# Side-chain edits at the interface of a nanobody and a bacterial M15 family peptidase

Target, the peptidase (possibly one domain of it): MHWSTESLRKLDRLHPALVGVLERALGYNLMDMTIIETVRSKEKQDEYYRTGKSRVRWPYGKHNVTATKPLSRAVDVAPYIAGKGLSWDSRHCLFMAGMILAAAKEEGVPVRWGGNWDMDGEPVTDQDFQDLVHFELREV

Starting binder, a nanobody (VHH): QVQLVESGGGLVQPGGRLRLSCAASGFTFRYYSMQWYRQSPGTERELVAAIEPYSGETDYGDSVKGRFTISRDNAKTTVYLEMNSLKPEDTATYYCSATAGLDNYWGRGTQVTVSS

Here is the predicted structure of the unmutated complex.
């Protein structure tokens, strides 16, 4: 499995620690994935704050870049199912998240997943597919 | 220890060609955007070419578009600059640079002189 050209362009703007995690996860050859978002524009971040999809204003989001943080520290990733395309199905997203979190553990990279914000080992069952596709670097 | 070592500079006549190489070590090369810069005495250092780490997309300074080509070989941890149709105004010290986030590394430079 290989990243699409579009996904590679988005990876160019992503923090290398997360790139390494995603490379490992894709290398399992279990489920194909597509990079949905890395850098989020000011306009989009502010819209997400206004509509409740994010709790932070630009530039304080992990998807935001600035001169002192010039690469995205977050990535949204969706499963890609052969013959069907992108999947927002929670079962596919949970499987993908398991792959990515396992890869993060193996790489020693502290990652937080949007399906388990408090990291208590019990995934959130409320379905906001944007939360289920979100992975970010955790401060250590 | 991080190293960026440029080679391939020299003296060439106008209209000639050169190929610069930059051998990298001491860091995970595939994660870095690579650039060539140049500087003539009394001027500011200017971007010549850049290549992205994953997409391989390139960008060029206006004065070199169509004449210079940047490429990278991740297996050899090396970035190249193919320079064609060289002009006297291309005379400069050429520097290799590597960037990932706030990390930025520079080579020592190699001299290119374009003269009759």
């Amino acid at each position: 499995m290989h990243w699409s050209t579009e996904s590679l362009r988005k990876l160019d703007r992503l923090h290398p620690a997360l790139v390494g995690v995603l490379e490992r996860a894709l290398g399992y050859n279990l489920m194909d994935m597509t990079i949905i978002e890395t850098v989020r524009s000011k306009e989009k971040q502010d819209e997400y704050y206004r509509t409740g999809k994010s709790r932070v204003r630009w530039p304080y989001g992990k998807h935001n870049v600035t001169a002192t943080k010039p690469l995205s520290r977050a990535v949204d990733v969706a499963p890609y199912i052969a013959g069907k395309g992108l999947s927002w199905d929670s079962r596919h997203c949970l499987f993908m998240a398991g792959m990515i979190l396992a890869a993060a553990k193996e790489e020693g990279v502290p990652v937080r997943w949007g399906g388990n914000w408090d990291m208590d080992g019990e995934p959130v069952t409320d379905q906001d597919f944007q939360d289920l596709v979100h992975f970010e670097l955790r401060e250590v | 220890q991080v190293q960026l070592v440029e080679s391939g500079g020299g003296l060439v006549q106008p209209g000639g060609r050169l190929r610069l190489s930059c051998a990298a070590s001491g860091f995970t090369f595939r994660y870095y955007s690579m650039q060539w810069y140049r500087q003539s005495p009394g001027t500011e250092r200017e971007l010549v070419a850049a290549i992205e780490p994953y997409s391989g997309e390139t960008d060029y300074g206006d004065s070199v578009k169509g004449r210079f080509t940047i490429s990278r070989d991740n297996a050899k941890t090396t970035v190249y600059l193919e320079m064609n149709s060289l002009k006297p105004e291309d005379t400069a010290t050429y520097y290799c640079s590597a960037t990932a986030g706030l990390d930025n590394y520079w080579g020592r430079g190699t001299q290119v002189t374009v003269s009759s």

Residues are numbered sequentially along each chain, not by an antibody scheme. All structures and outcomes came from computation rather than measurement.

The starting site covered a helical face of the target and a nearby loop. In the binder's CDR2, Tyr54 lay against target Leu8, Leu11, Asp12 and Val19, while Ser55 and Glu52 also met Asp12, and Glu57 formed a salt bridge with target Arg9. In CDR1, Arg30 paired with target Glu23 and Tyr31 rested on target Pro16. In CDR3, Leu102 reached target Thr68 and Pro70. Each step edited the current lead, initially this design, and was compared with it.

Step 1. R30N/Y54F/A100K was predicted to be severely damaging. The edits removed the charge that paired binder Arg30 with target Glu23, took the hydroxyl from Tyr54, and put a long cation where Ala100 had grazed target Pro16 and Leu71. No reliable binding geometry emerged, so the loss could not be traced to one edit.

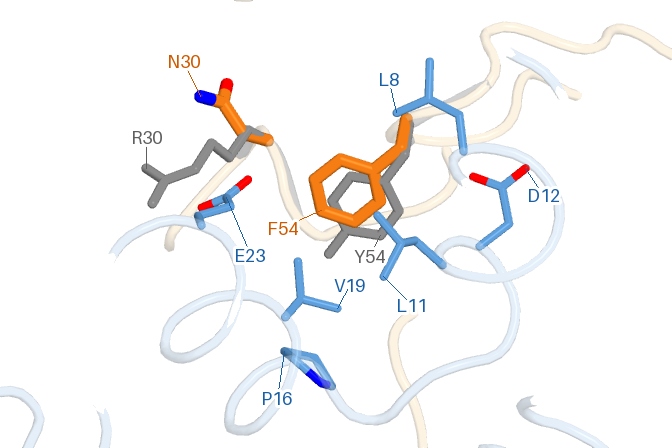
Y54F and R30N overlaid on the earlier pose near target Leu8, Asp12, Val19 and Glu23, with old side chains gray, new ones orange and target residues blue. Dashes in these pictures mark polar contacts in a single prediction; the description keeps to bonds found in a majority of the models.

Step 2. For Y31R/G101F, the prediction was heavy damage. Binder Arg31 kept the contact with target Pro16, and Phe101 lay against target His15, Pro70 and Leu71, where glycine had offered little. Binder Leu102, however, lost target Thr68. The added ring thus came with a disturbance next to it, but these contacts did not account for so large a decline.

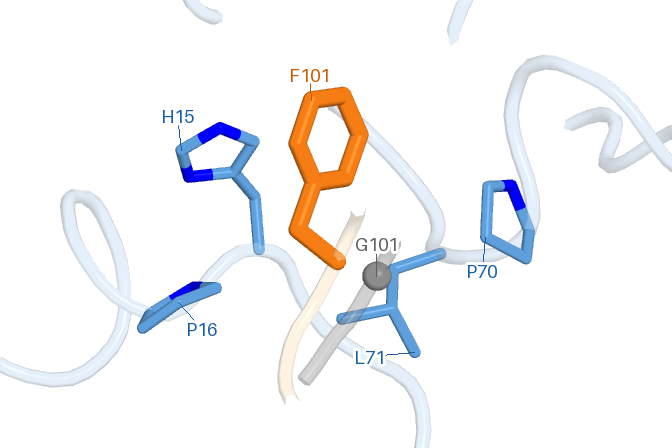
G101F with target His15, Pro16, Pro70 and Leu71.

Step 3. Y31W/Y54E was predicted to be very damaging, and the binder could not be placed with confidence. Tryptophan enlarged the ring at target Pro16. Glutamate at binder position 54 brought a negative charge to a largely nonpolar patch flanked by target Asp12 and Glu23, plausibly a poor match on both grounds.

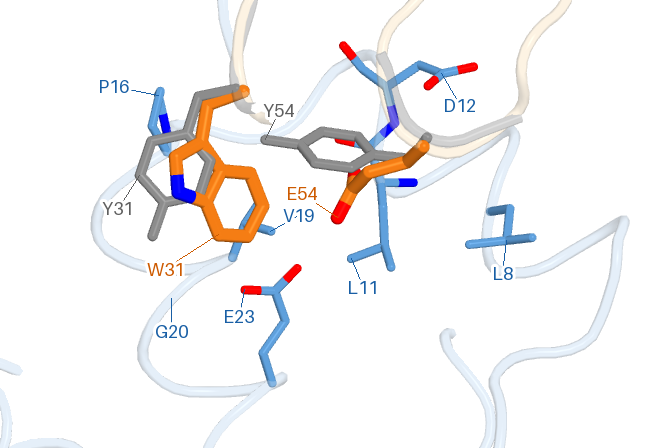
Y54E and Y31W overlaid on the earlier pose, with target Leu8, Leu11, Asp12, Pro16, Val19 and Glu23.

Step 4. Severe damage was also predicted for E52D/E57D. Both binder side chains kept their charge but became one carbon shorter. Asp57 may have fallen short of target Arg9, while Asp52 would still have set an acid near target Asp12. The modelled complex was too uncertain to confirm either inference.

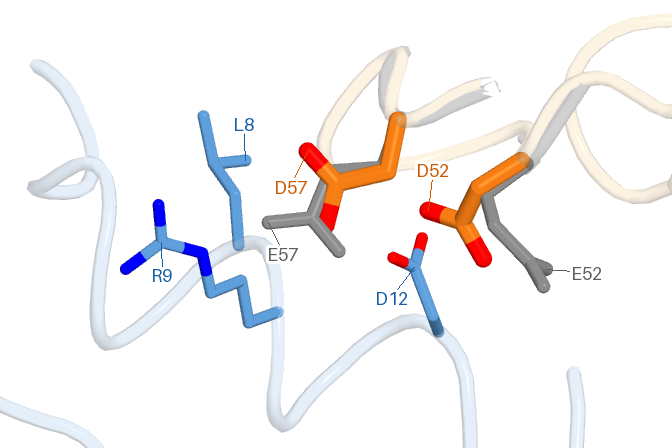
E52D and E57D overlaid on the earlier pose, with target Leu8, Arg9 and Asp12.

Step 5. P53Y/L102F was predicted to be strongly damaging and gave no dependable arrangement of the two chains. Binder Pro53 had only brushed target Asp12, but its rigid ring may have shaped CDR2. Phenylalanine at 102 may instead, or additionally, have fitted target Thr68 and Pro70 less well than leucine.

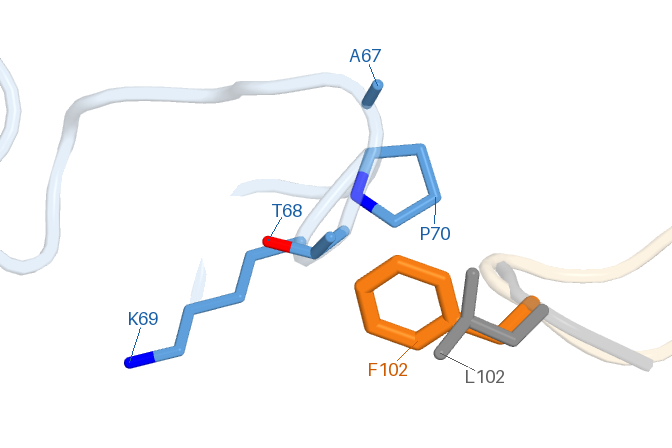
L102F overlaid on the earlier pose, with target Ala67, Thr68, Lys69 and Pro70.

Step 6. Y54Q/L102F likewise proved highly damaging in the prediction, with the binder's position unresolved. Glutamine offered a flexible polar chain where a ring had covered target Leu8, Leu11 and Val19. L102F had now appeared in two poor variants, though never alone, so its share remained unknown.

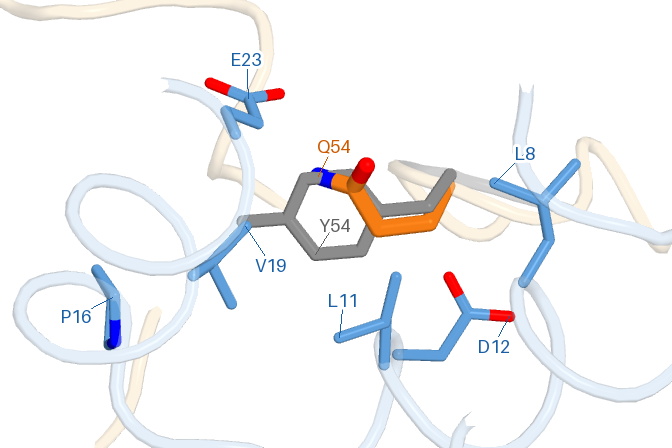
Y54Q with target Leu8, Leu11, Asp12, Pro16, Val19 and Glu23.

Step 7. The computed effect of Y31F/Y54P/G101T was severely damaging. Proline removed the ring at binder position 54 and restricted a backbone that had hydrogen-bonded to target Asp12. The other edits dropped a hydroxyl near target Pro16 and added a branched side chain near target Pro70 and Leu71. Without a trustworthy model, their effects could not be separated.

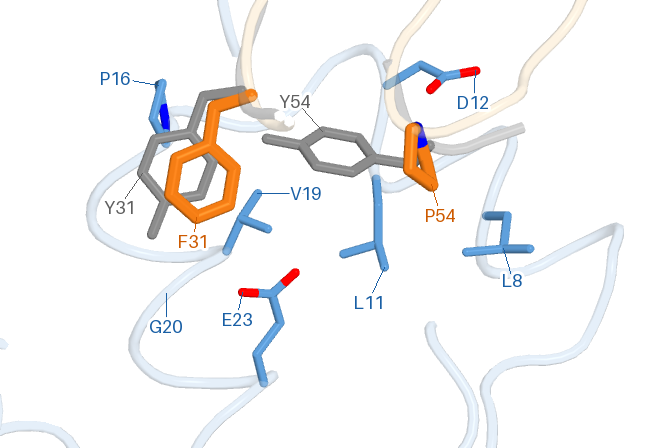
Y54P and Y31F overlaid on the earlier pose, with target Leu8, Leu11, Asp12, Pro16, Val19 and Glu23.

Step 8. E52L/Y54L was predicted to be damaging, plainly but less than the preceding variants. Binder Leu52 stayed against target Asp12 without the former charge repulsion. Leu54 retained target Leu11 and Asp12, including the backbone hydrogen bond, but lost Leu8 and Val19. Although binder Tyr31 picked up Val19, the reduced coverage by position 54 may have outweighed the electrostatic relief.

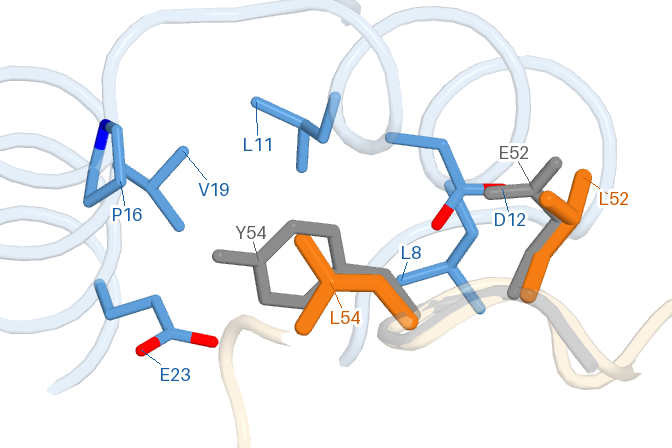
Y54L and E52L with target Leu8, Leu11, Asp12, Val19 and Glu23.

Step 9. E52R/Y54F/S55A carried a prediction of major damage. Binder Arg52 touched target Asp12 but formed no salt bridge, despite the complementary charge. Phe54 lost target Leu8, and Ala55 kept the backbone hydrogen bond to Asp12 while losing the one made by the serine hydroxyl. This suggested that well-placed hydrogen bonds suited Asp12 better than a nearby positive charge.

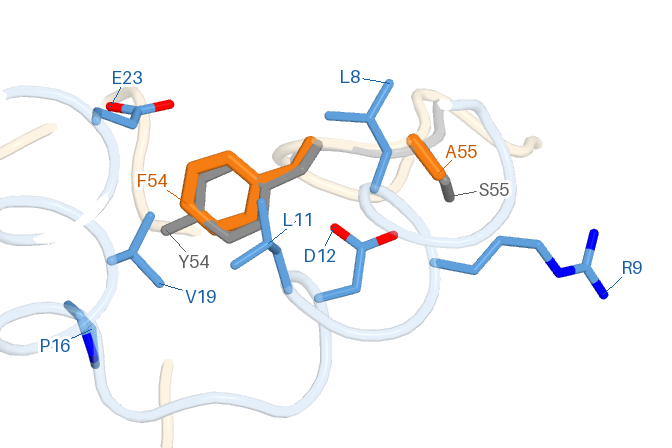
Y54F and S55A with target Leu8, Arg9, Leu11, Asp12 and Val19.

Step 10. S55I/G101A was predicted to be badly damaging, and no credible binding mode was found. Isoleucine put a bulky group with no hydroxyl where binder Ser55 had fitted against target Leu8 and Arg9 and bonded to Asp12. That was a plausible cause, although the methyl added at binder position 101 could not be excluded.

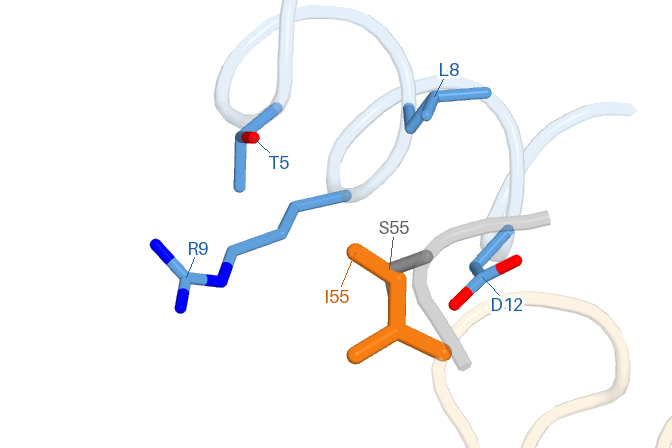
S55I with target Thr5, Leu8, Arg9 and Asp12.

Step 11. E52T/A100V was predicted to be clearly advantageous, and the variant became the current lead. Binder Thr52 replaced a repulsive acid with a hydrogen bond to target Asp12, whereas Val100 made no lasting contact. The binder also shifted. Its Tyr31 moved from target Pro16 to Glu23, Tyr32 took over Pro16, Tyr54 gained a hydrogen bond to Glu23, and Ser55 left target Leu8 and Arg9. The improved chemistry at Asp12 was a likely contributor, but neither edit was tested alone.

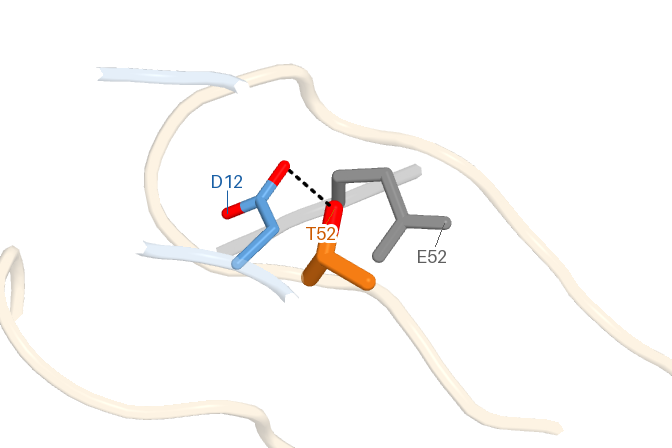
E52T with target Asp12.

Step 12. Against the new lead, Y32K/S55P was predicted to be severely damaging. Lysine replaced the binder ring that now covered target Pro16. Proline at 55 had neither a hydroxyl nor a backbone NH, so it could not donate the two hydrogen bonds that serine made to target Asp12. The resulting complex was too ill-defined to show new contacts.

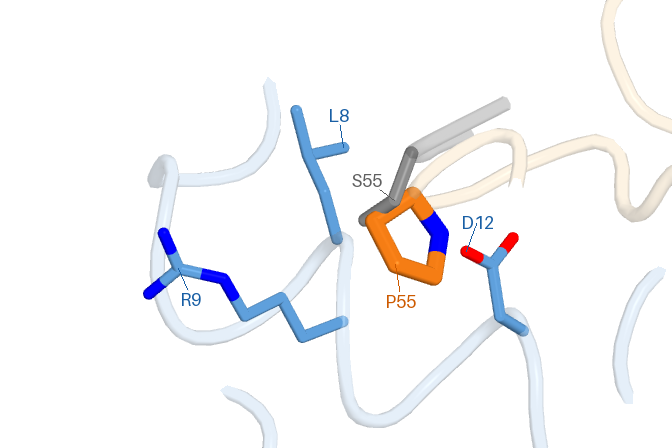
S55P overlaid on the earlier pose, with target Leu8, Arg9 and Asp12.

Step 13. Extensive damage was predicted for T52Y/P53G/Y54L, which had no well-determined orientation on the target. Three consecutive CDR2 residues changed. A large ring replaced the threonine bonded to target Asp12, glycine probably loosened the loop, and leucine could not supply the hydrogen bond from binder Tyr54 to target Glu23.

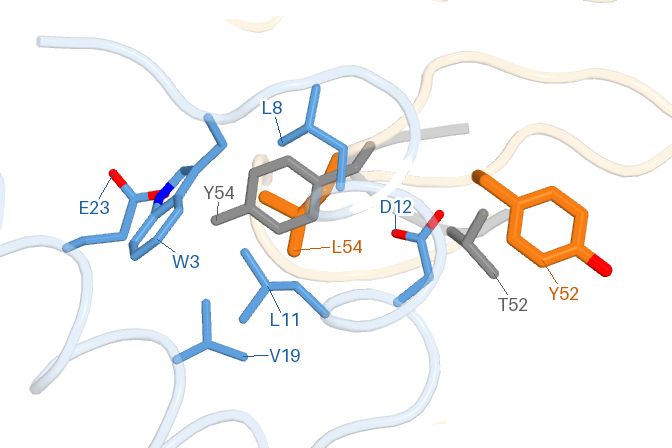
Y54L and T52Y with target Trp3, Leu8, Leu11, Asp12, Val19 and Glu23.

Step 14. R30L/G56Y was predicted to be tolerated, with essentially no change, and was not carried forward. In the current lead, binder Arg30 only skimmed target Glu23, so little was lost when Leu30 made no stable contact. Tyr56, like the glycine before it, scarcely reached target Asp12. Both positions appeared peripheral in this pose.

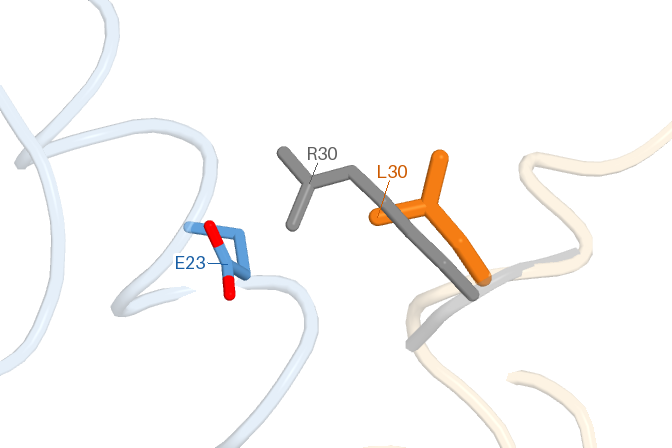
R30L with target Glu23.

Step 15. T52L/Y54L/D103E was predicted to be profoundly damaging and left the binder's placement in doubt. The two leucines removed the hydroxyls that bonded to target Asp12 and Glu23, while binder Asp103 had made no persistent contact. As in step 8, leucines at 52 and 54 accompanied a decline, here from a lead with more hydrogen bonds to lose.

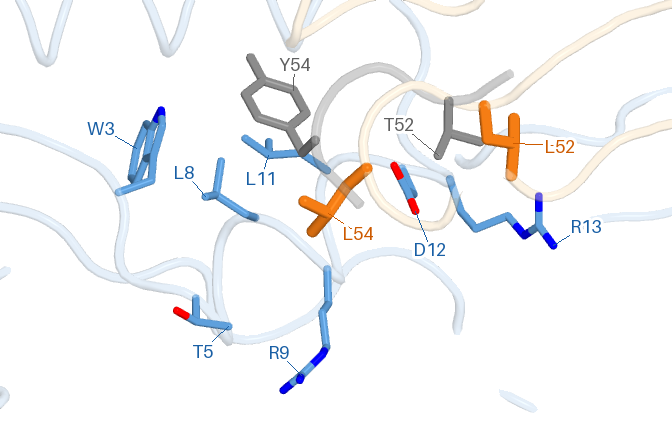
Y54L and T52L with target Leu8, Arg9, Leu11, Asp12 and Arg13.

Step 16. Y31N/Y32L/G101W was predicted to be distinctly advantageous and replaced the current lead. Binder Gly101 had made a backbone hydrogen bond to target Ala17, whereas Trp101 spread across target His15, Lys69, Pro70, Leu71 and Arg73. The binder shifted again, bringing Asn31 and Val100 onto target Pro16 in place of Tyr32 and Thr99, with Leu32 out of regular contact. Binder Ser55 regained target Leu8 and Arg9, while Tyr54 lost Leu8 and its bond to Glu23. The broad indole contact plausibly helped, but it was not isolated from the CDR1 edits, and step 2 had shown that a ring at 101 did not guarantee a gain.

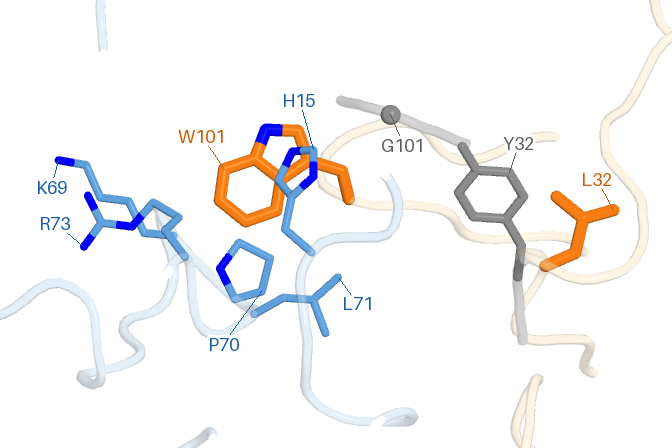
G101W and Y32L, with the old binder overlaid on the new pose, beside target His15, Lys69, Pro70, Leu71 and Arg73.

The best design overall combined steps 11 and 16 as Y31N/Y32L/E52T/A100V/G101W. It was predicted to be far better than the start, and its interface was modelled with confidence.

Final sequence: QVQLVESGGGLVQPGGRLRLSCAASGFTFRNLSMQWYRQSPGTERELVAAITPYSGETDYGDSVKGRFTISRDNAKTTVYLEMNSLKPEDTATYYCSATVWLDNYWGRGTQVTVSS

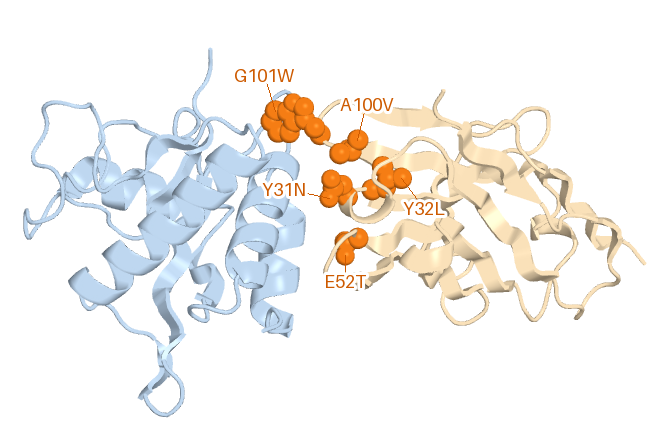
The whole final complex, with the target pale blue, the binder pale orange and the side chains that differ from the start as orange spheres.

The predictions favored a binder that engaged both the helical face and the neighboring loops. Target Asp12 was best served by small hydroxyl side chains at binder positions 52 and 55, supported by backbone hydrogen bonds from 54 and 55. Tyrosine was preferred at 54, over target Leu11 and Val19; every variant that replaced it fared worse, though always with other edits present. On the loop side, the favored design had tryptophan at 101 against target His15, Lys69, Pro70, Leu71 and Arg73, and leucine at 102 against Thr68 and Pro70. The compact binder residues Asn31 and Val100 covered target Pro16. Binder Arg30 again formed a salt bridge with target Glu23, although it had been replaceable in the intermediate pose.

The predictions disfavored charged or bulky residues at binder position 52, loss of the hydroxyl at 55, replacement of Tyr54 or Pro53, and phenylalanine at 102. Because every step combined edits, these preferences were inferences from combinations, and whether any of the designs binds remains untested.